Student: What chemical problem does this site on the disulfide oxidoreductase from Paraliobacillus pose?

Tutor: It mixes acidic side chains with hydrophobic ones and exposed backbone. A binder has to cover the greasy parts while compensating the polar groups for any water it displaces.

Student: The target's sequence is: MVNLTVYGAGEICPSCVNAPSSKETYEWLQAAVSRKFPNYNQIQFMYVDIFQQANNKQNQQWINKIKEEELFYPVIVVDNEFISEGNPRIKTIYQVLEQKIDADA

The starting binder, a nanobody, is: QVQLQESGGGLVQPGGSLRLSCTASESISSLNQMGWYRQISGKERELVARIKIRKGRTDYSDSVKGRFTITRDNTKNTVYLQMNSLKRGDTAVYYCNAMIPRGLLIEHIWGQGTQVTVSS

Structure prediction before any mutation:
């Protein structure tokens, strides 16, 4: 079981023409990872809103870190390891997941 | 309501430089983040550079990293985008952006845009 969590915020964009939200980035990432690893179904995806009350201690610790260090969301964490902030680094995410999937085998 | 005013766009030759400015109507010290996006004709608006106001952390798109620099001057309520080594592919409308927390959501505020044209 590999846990992939995206920490982000909901956004209001009354003048936006097309600015991607953290939630849209999460959905894109979930689809991309599923395409890359179509035969591996033990990746648990989670989206966590940094402005809502955390549902567990680990998520609250990440929310506090993101706010205190002013990390650029979306922040991507795999098995409690920081992987990416801001623009997702998809190749790095694939490499980390490949290592986790290999270790799980 | 925070308003953003951009300036500094124009026509420049490849390899040249421009400095964009964006002045907020209120103190930027209360904002979470400011940044620059651009819209290349026929494409979607994309991030260029952004800066966290309190700690000054910066983030750049890969296409501009090493060539563009975002800075802030809290005393002038202004952020700048220094654009060096400009290429024809940098031709776009550049929009200033600010992010303001609004309860459970982040509100984006946009400027009207300034045209940058790189042509020889």
């Amino acid at each position: 079981m590999v846990n992939l969590t995206v920490y982000g915020a909901g956004e209001i964009c009354p003048s936006c023409v097309n600015a991607p939200s953290s939630k849209e980035t999460y959905e894109w990432l979930q689809a991309a990872v599923s395409r890359k690893f179509p035969n591996y179904n033990q990746i648990q995806f989670m989206y966590v809103d940094i402005f809502q009350q955390a549902n567990n201690k680990q998520n609250q610790q990440w929310i506090n870190k993101i706010k205190e260090e002013e990390l650029f969301y979306p922040v991507i964490v795999v098995d409690n390891e920081f992987i990416s902030e801001g623009n997702p680094r998809i190749k790095t995410i694939y490499q980390v997941l490949e290592q986790k999937i290999d270790a799980d085998a | 309501q925070v308003q953003l005013q951009e300036s500094g766009g124009g026509l420049v030759q490849p390899g040249g430089s421009l400095r964009l400015s964006c002045t907020a109507s209120e103190s930027i010290s209360s904002l979470n983040q400011m940044g620059w996006y651009r819209q290349i004709s026929g494409k979607e608006r994309e991030l260029v550079a952004r800066i966290k106001i309190r700690k000054g952390r910066t983030d750049y798109s890969d296409s501009v990293k090493g060539r563009f620099t975002i800075t802030r001057d809290n005393t002038k309520n202004t952020v700048y985008l220094q654009m060096n080594s400009l290429k024809r592919g940098d031709t776009a409308v550049y929009y200033c952006n600010a992010m303001i927390p609004r309860g459970l959501l982040i509100e984006h505020i946009w400027g009207q845009g300034t045209q940058v044209t790189v042509s020889s």

How should I read the outcomes?

Tutor: Every structure and every verdict on binding comes from computation, not measurement. Each variant is built on the current lead and compared with it. Numbering runs sequentially along each chain, without an antibody scheme.

Student: The first variant combines D59Y, L105R and I106V. What do the original residues do, and how does it fare?

Tutor: Binder Asp59, in CDR2, rests against target Phe72. In CDR3, Leu105 covers target Gly10 and Ile12, while Ile106 forms backbone-to-backbone hydrogen bonds with both and touches target Phe51. The variant shows a large predicted loss. It has no reliable bound pose, so the contacts cannot assign blame.

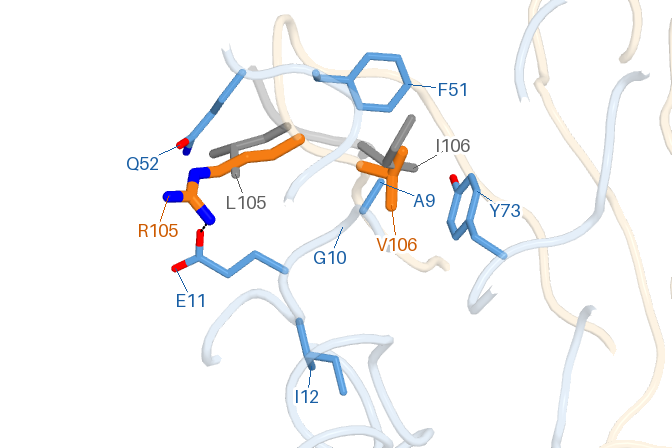
I106V and L105R are shown near target Gly10, Ile12 and Phe51, with old side chains gray, new ones orange and target residues blue. Here and below, any dashes link polar atoms that lie close in one sampled model; the text follows the consensus of the predictions, so the two can differ.

Student: What about M99V with L105T?

Tutor: Binder Met99 lies against target Tyr73, and Leu105 against target Gly10 and Ile12. This variant is predicted to bind far worse, and its placement is uncertain. Both replacements are shorter and branch near the backbone, so they may cover less hydrophobic surface.

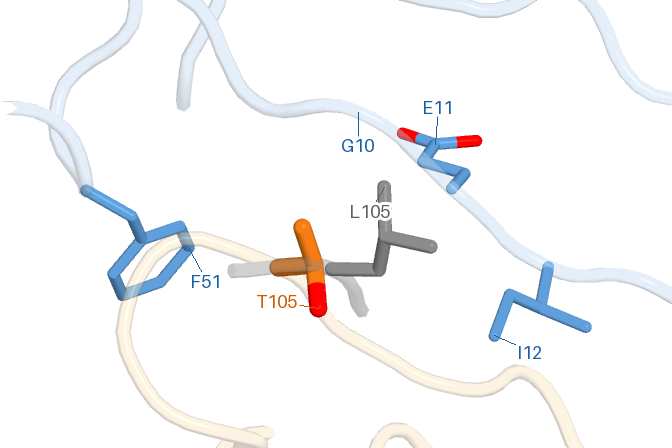
L105T is laid onto the starting pose beside target Gly10, Glu11 and Ile12.

Student: And R57S, L105R and I106V together?

Tutor: Besides those two CDR3 positions, this changes binder Arg57, which forms a salt bridge with target Glu85, touches Phe72 and hydrogen-bonds to the Glu70 backbone. The predicted loss is large, with no dependable pose. Serine cannot make that salt bridge, though any of the mutations could contribute.

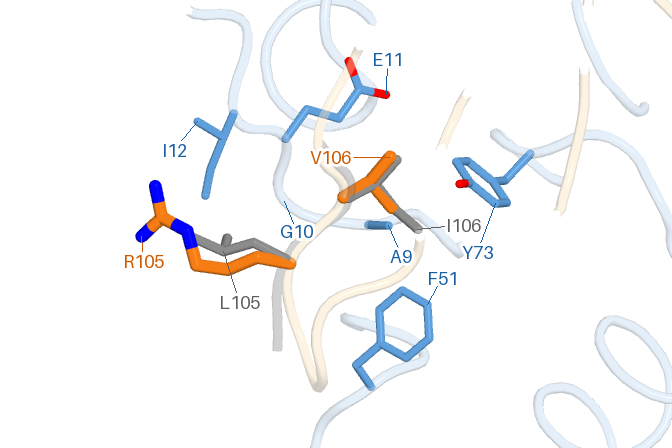
I106V and L105R are overlaid on the starting pose near target Gly10, Ile12 and Phe51.

Student: How does D59Y do alongside L104R?

Tutor: Binder Asp59 touches target Phe72, and binder Leu104 leans on target Phe51. The pair is predicted to bind worse. The new Tyr59 reaches target Phe72, Gly86 and the Asn87 backbone, but Arg104 only grazes target Gly10, Phe51 and Gln52. Binder Arg54 and Arg57 also lose interactions with target Glu70. Those losses may outweigh the added contacts.

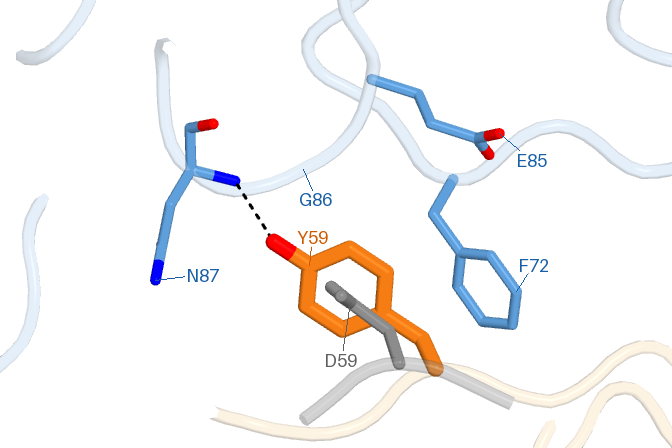
D59Y appears with target Phe72, Glu85, Gly86 and Asn87.

Student: What does T58M do alone?

Tutor: Binder Thr58, in CDR2, only brushes target Phe72. Replacing it brings a large predicted loss and leaves the pose unresolved. So faint a contact does not explain the result.

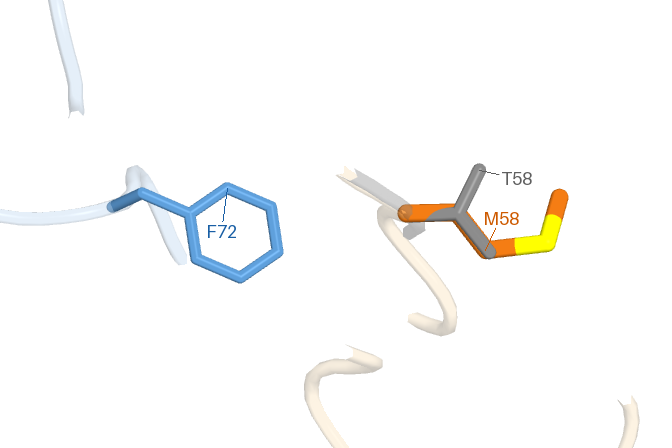
T58M is placed on the starting pose next to target Phe72.

Student: What happens with K52A, T58M and D59Y?

Tutor: Binder Lys52 sits against target Glu70 and Phe72, the ring that binder Asp59 touches and Thr58 skims. This is a predicted gain, and all three mutations enter the current lead. Ala52 retains the contact with target Glu70, and Met58 stays peripheral. Tyr59 spreads across target Phe72, Glu85 and Gly86 and hydrogen-bonds to the Asn87 backbone. The binder's framework joins in, with Tyr37, Arg45 and Leu47 meeting target Ala19, Asn18 and Asn87, respectively. Tyrosine's reach plausibly helps, but D59Y and T58M both appeared in losing variants, so the combination seems to matter.

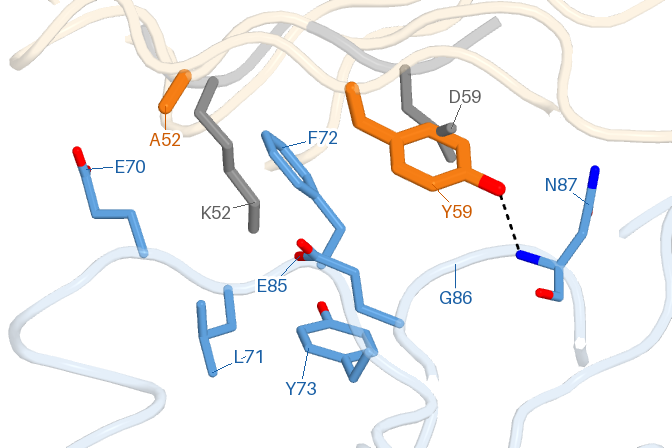
D59Y and K52A are drawn with target Glu70, Phe72, Glu85, Gly86 and Asn87.

Student: From that lead, what about R50F and I106V?

Tutor: Binder Arg50, in CDR2, lies against target Phe72, while Ile106 holds the target backbone at Gly10 and Ile12 and touches Phe51. Predicted binding is far worse. No trustworthy pose emerges, so the cause stays open, but offering Phe72 an aromatic neighbor evidently guarantees nothing.

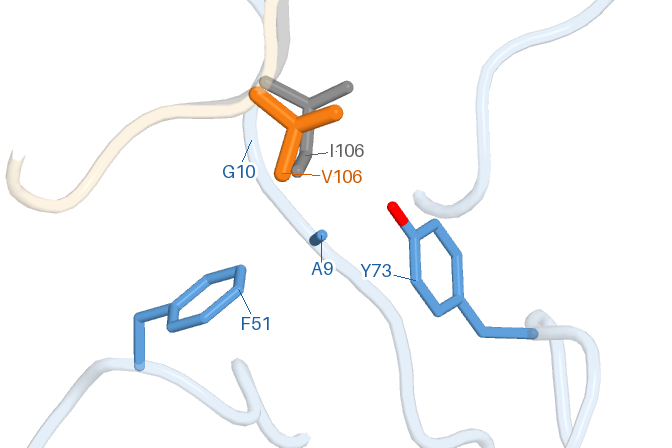
I106V is superimposed on the lead's pose near target Ala9, Gly10, Phe51 and Tyr73.

Student: And K55N, Y59D and E107G?

Tutor: Binder Lys55, in CDR2, hydrogen-bonds to the target's Glu68 backbone and touches Glu70. Tyr59 spans the target's Phe72 patch, and Glu107, in CDR3, hardly reaches target Ile12. The result is a predicted loss. The pose shifts: Asn55 bonds to target Glu70, Asp59 keeps only target Phe72, and Gly107 skims target Phe51. New hydrogen bonds form elsewhere, but the recently gained framework contacts disappear, perhaps because the tyrosine supported them.

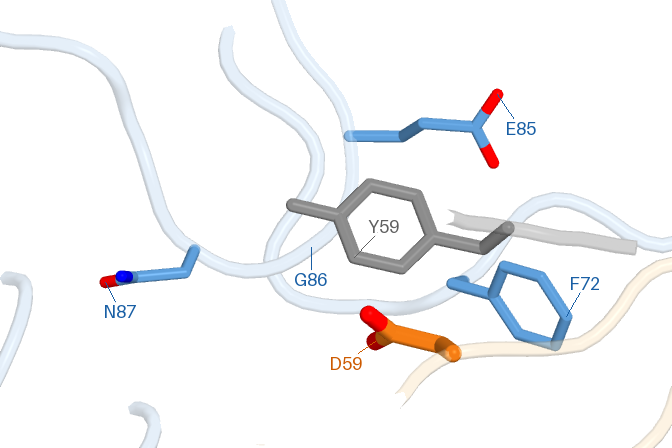
Y59D is shown among target Phe72, Glu85, Gly86 and Asn87.

Student: What comes of R54Y with L105F?

Tutor: Binder Arg54, in CDR2, has only a glancing contact with target Glu70, whereas Leu105 fits against target Gly10, Glu11 and Ile12. A large predicted loss follows, without a settled pose. The rings may be too bulky, though their effects cannot be separated.

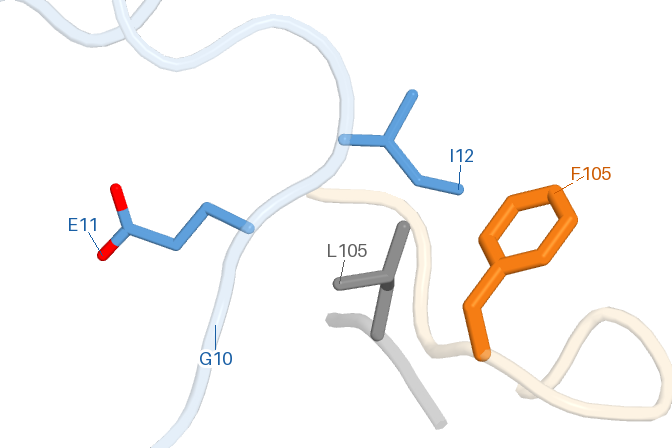
L105F is laid onto the lead's pose beside target Gly10, Glu11 and Ile12.

Student: How about R57F and L105G?

Tutor: Here binder Arg57 touches target Leu71 and Phe72 and pairs with Glu85, while Leu105 covers target Gly10 through Ile12. The variant is predicted to bind much worse and cannot be placed reliably. One mutation removes a complementary charge and the other a whole side chain, and either could be costly.

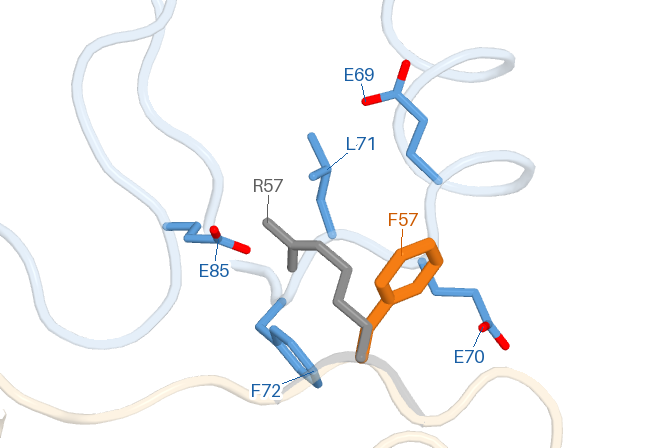
R57F is overlaid on the lead's pose near target Leu71, Phe72 and Glu85.

Student: What does P101I do?

Tutor: Binder Pro101, in CDR3, has no consistent contact with the target. The variant is predicted to bind better and becomes the current lead. Ile101 now nestles against target Phe51, probably burying more of that ring. Releasing proline's backbone constraint might also help the loop settle.

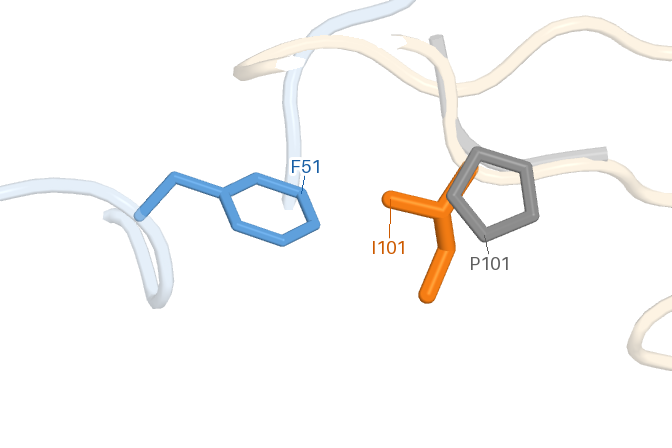
P101I is shown next to target Phe51.

Student: What about K55N, Y59D and L104P?

Tutor: Binder Lys55 engages target Glu68, Tyr59 covers the target's Phe72 patch, and Leu104 touches target Phe51. Together the mutations give a large predicted loss and no clear pose. Proline could distort CDR3, compounding two changes already seen in a losing variant.

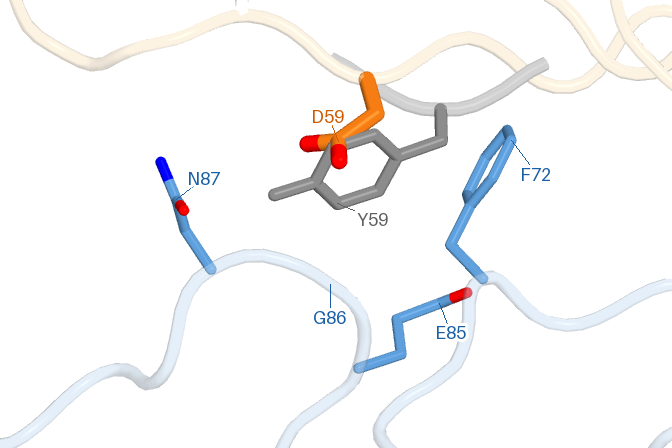
Y59D appears beside target Phe72, Glu85, Gly86 and Asn87.

Student: And R57S by itself?

Tutor: Binder Arg57 lies along target Glu70 and Phe72, bonds to the Glu70 backbone and pairs with Glu85. With serine, predicted binding is far worse, and the pose becomes uncertain. This isolates the position. Arginine probably suits it because its long stem can lie against a ring while its positive tip serves acidic surroundings.

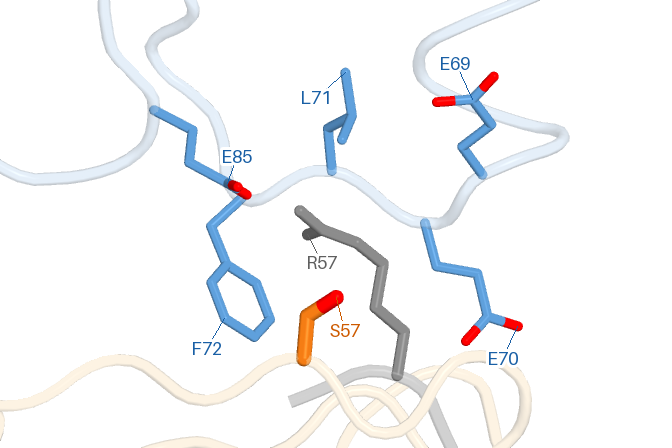
R57S is drawn with target Glu70, Phe72 and Glu85.

Student: What about L105R by itself?

Tutor: Binder Leu105 covers target Gly10, Glu11 and Ile12. The mutation yields a predicted loss. Arg105 touches the same residues, so the contacts alone do not explain it. Possibly a charged group pays more to shed water here than it recovers from the nearby glutamate.

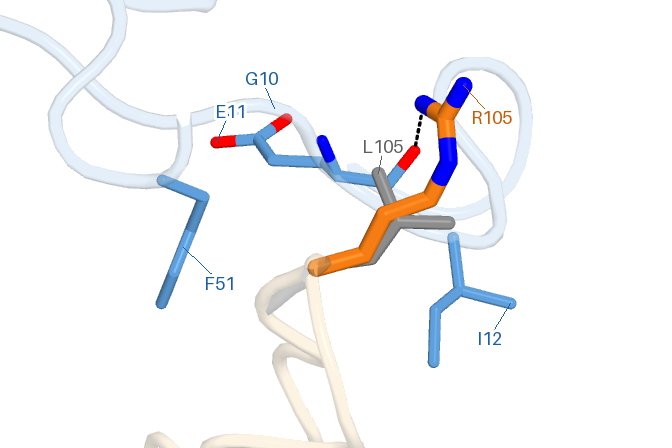
L105R is shown with target Gly10, Glu11, Ile12 and Phe51.

Student: How does Y59Q fare?

Tutor: Binder Tyr59 rests on target Phe72, Glu85 and Gly86 and bonds to the Asn87 backbone. Glutamine causes a large predicted loss. It still touches target Phe72 and finds a hydrogen bond to the Glu85 backbone, but gives up Gly86 and Asn87. Binder Leu47 also loses target Asn87, and binder Met99 loses target Tyr73. Hydrogen bonding alone apparently cannot replace tyrosine's broad, rigid ring.

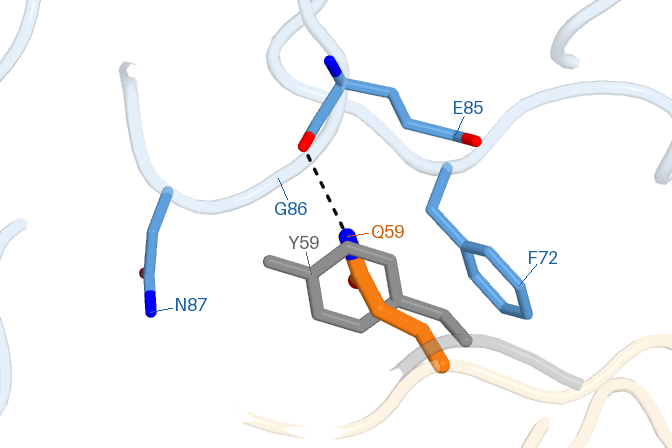
Y59Q is pictured among target Phe72, Glu85, Gly86 and Asn87.

Student: And R57N, Y59W and L104Y?

Tutor: Binder Arg57 and Tyr59 both engage target Phe72 and Glu85, while Leu104 meets target Phe51. This variant is predicted to bind far worse, with no convincing pose. Losing the arginine might suffice, as it did with serine, so we learn little about the new rings.

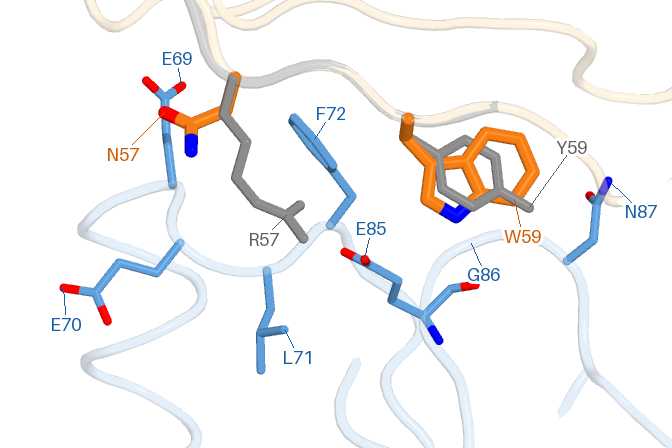
Y59W and R57N are laid onto the lead's pose near target Glu70, Phe72, Glu85 and Asn87.

Student: What happens with L104R and I106V?

Tutor: Binder Leu104 touches target Phe51. Ile106 contacts target Ala9, Phe51 and Tyr73 and pairs with the backbone of Gly10 and Ile12. There is a predicted gain, so both mutations join the current lead. Arg104 lies against target Phe51 and adds a hydrogen bond to its backbone. Val106 preserves the backbone pairing and trades target Tyr73 for Glu11. The added bond may help, but neither mutation is isolated. Both occurred in earlier losses, and Arg104 then made only faint contacts, so context probably matters.

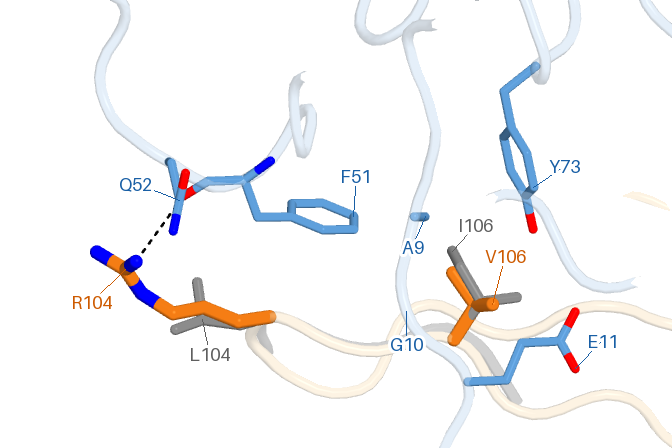
I106V and L104R are shown with target Ala9, Gly10, Glu11, Phe51 and Tyr73.

Student: What about A52T, L105Y and V106I?

Tutor: Binder Ala52 now touches target Glu69 and Phe72, while Leu105 and Val106 line the target's Ala9 to Ile12 stretch. The predicted loss is large, and no pose is dependable. Each replacement is bigger, which suggests crowding, although isoleucine fitted at 106 in earlier leads.

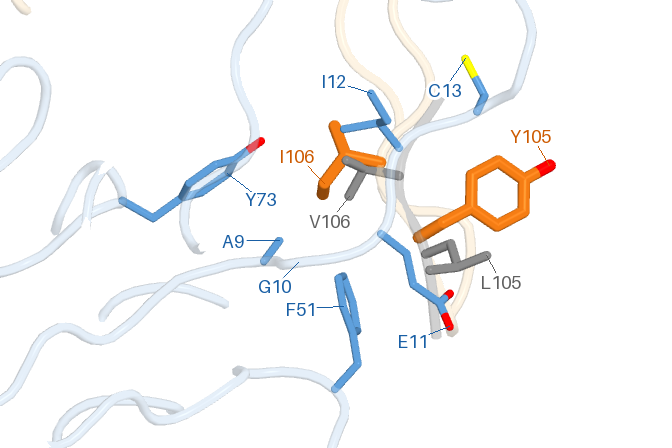
V106I and L105Y appear near target Ala9, Gly10, Glu11, Ile12 and Phe51.

Student: Which design is best overall?

Tutor: The one carrying K52A, T58M, D59Y, P101I, L104R and I106V. It is predicted to bind far better than the start, with a confidently modelled interface. Its sequence is: QVQLQESGGGLVQPGGSLRLSCTASESISSLNQMGWYRQISGKERELVARIAIRKGRMYYSDSVKGRFTITRDNTKNTVYLQMNSLKRGDTAVYYCNAMIIRGRLVEHIWGQGTQVTVSS

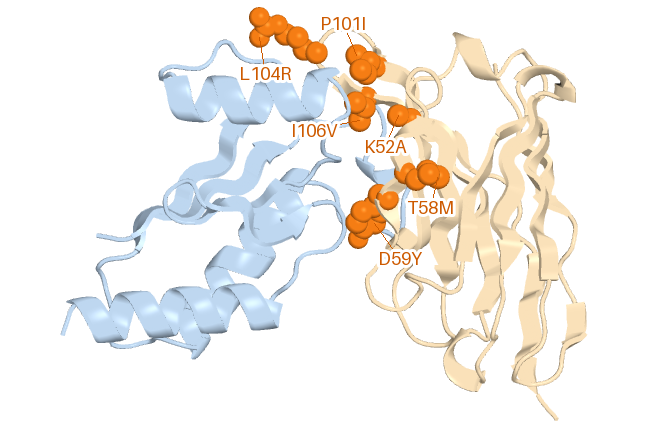
The whole final complex shows the target in pale blue, the binder in pale orange and the side chains that differ from the start as orange spheres.

Student: So what does this target want from a binder?

Tutor: The predictions favor a grip on two patches. Around target Phe72 and its acidic neighbors, they favor a long, positive arginine at binder position 57 to pair with target Glu85, and a tyrosine at 59, whose ring covers the surface while it hydrogen-bonds to the target's Asn87 backbone. Single mutations support both choices.

Around target Phe51 and Ala9 through Ile12, they favor aliphatic side chains in CDR3: isoleucine at 101, leucine at 105, and a compact residue at 106 that maintains the backbone pairing. Binder Arg104 and Val106 are supported only as a pair, and Ala52 and Met58 only together with Tyr59.

The predictions argue against removing the charge and reach at binder position 57, putting a smaller polar residue at 59, or replacing Leu105, since every variant that changes it is predicted to bind worse. They also favor judging mutations in context, because several in the best design first appeared in variants that lost.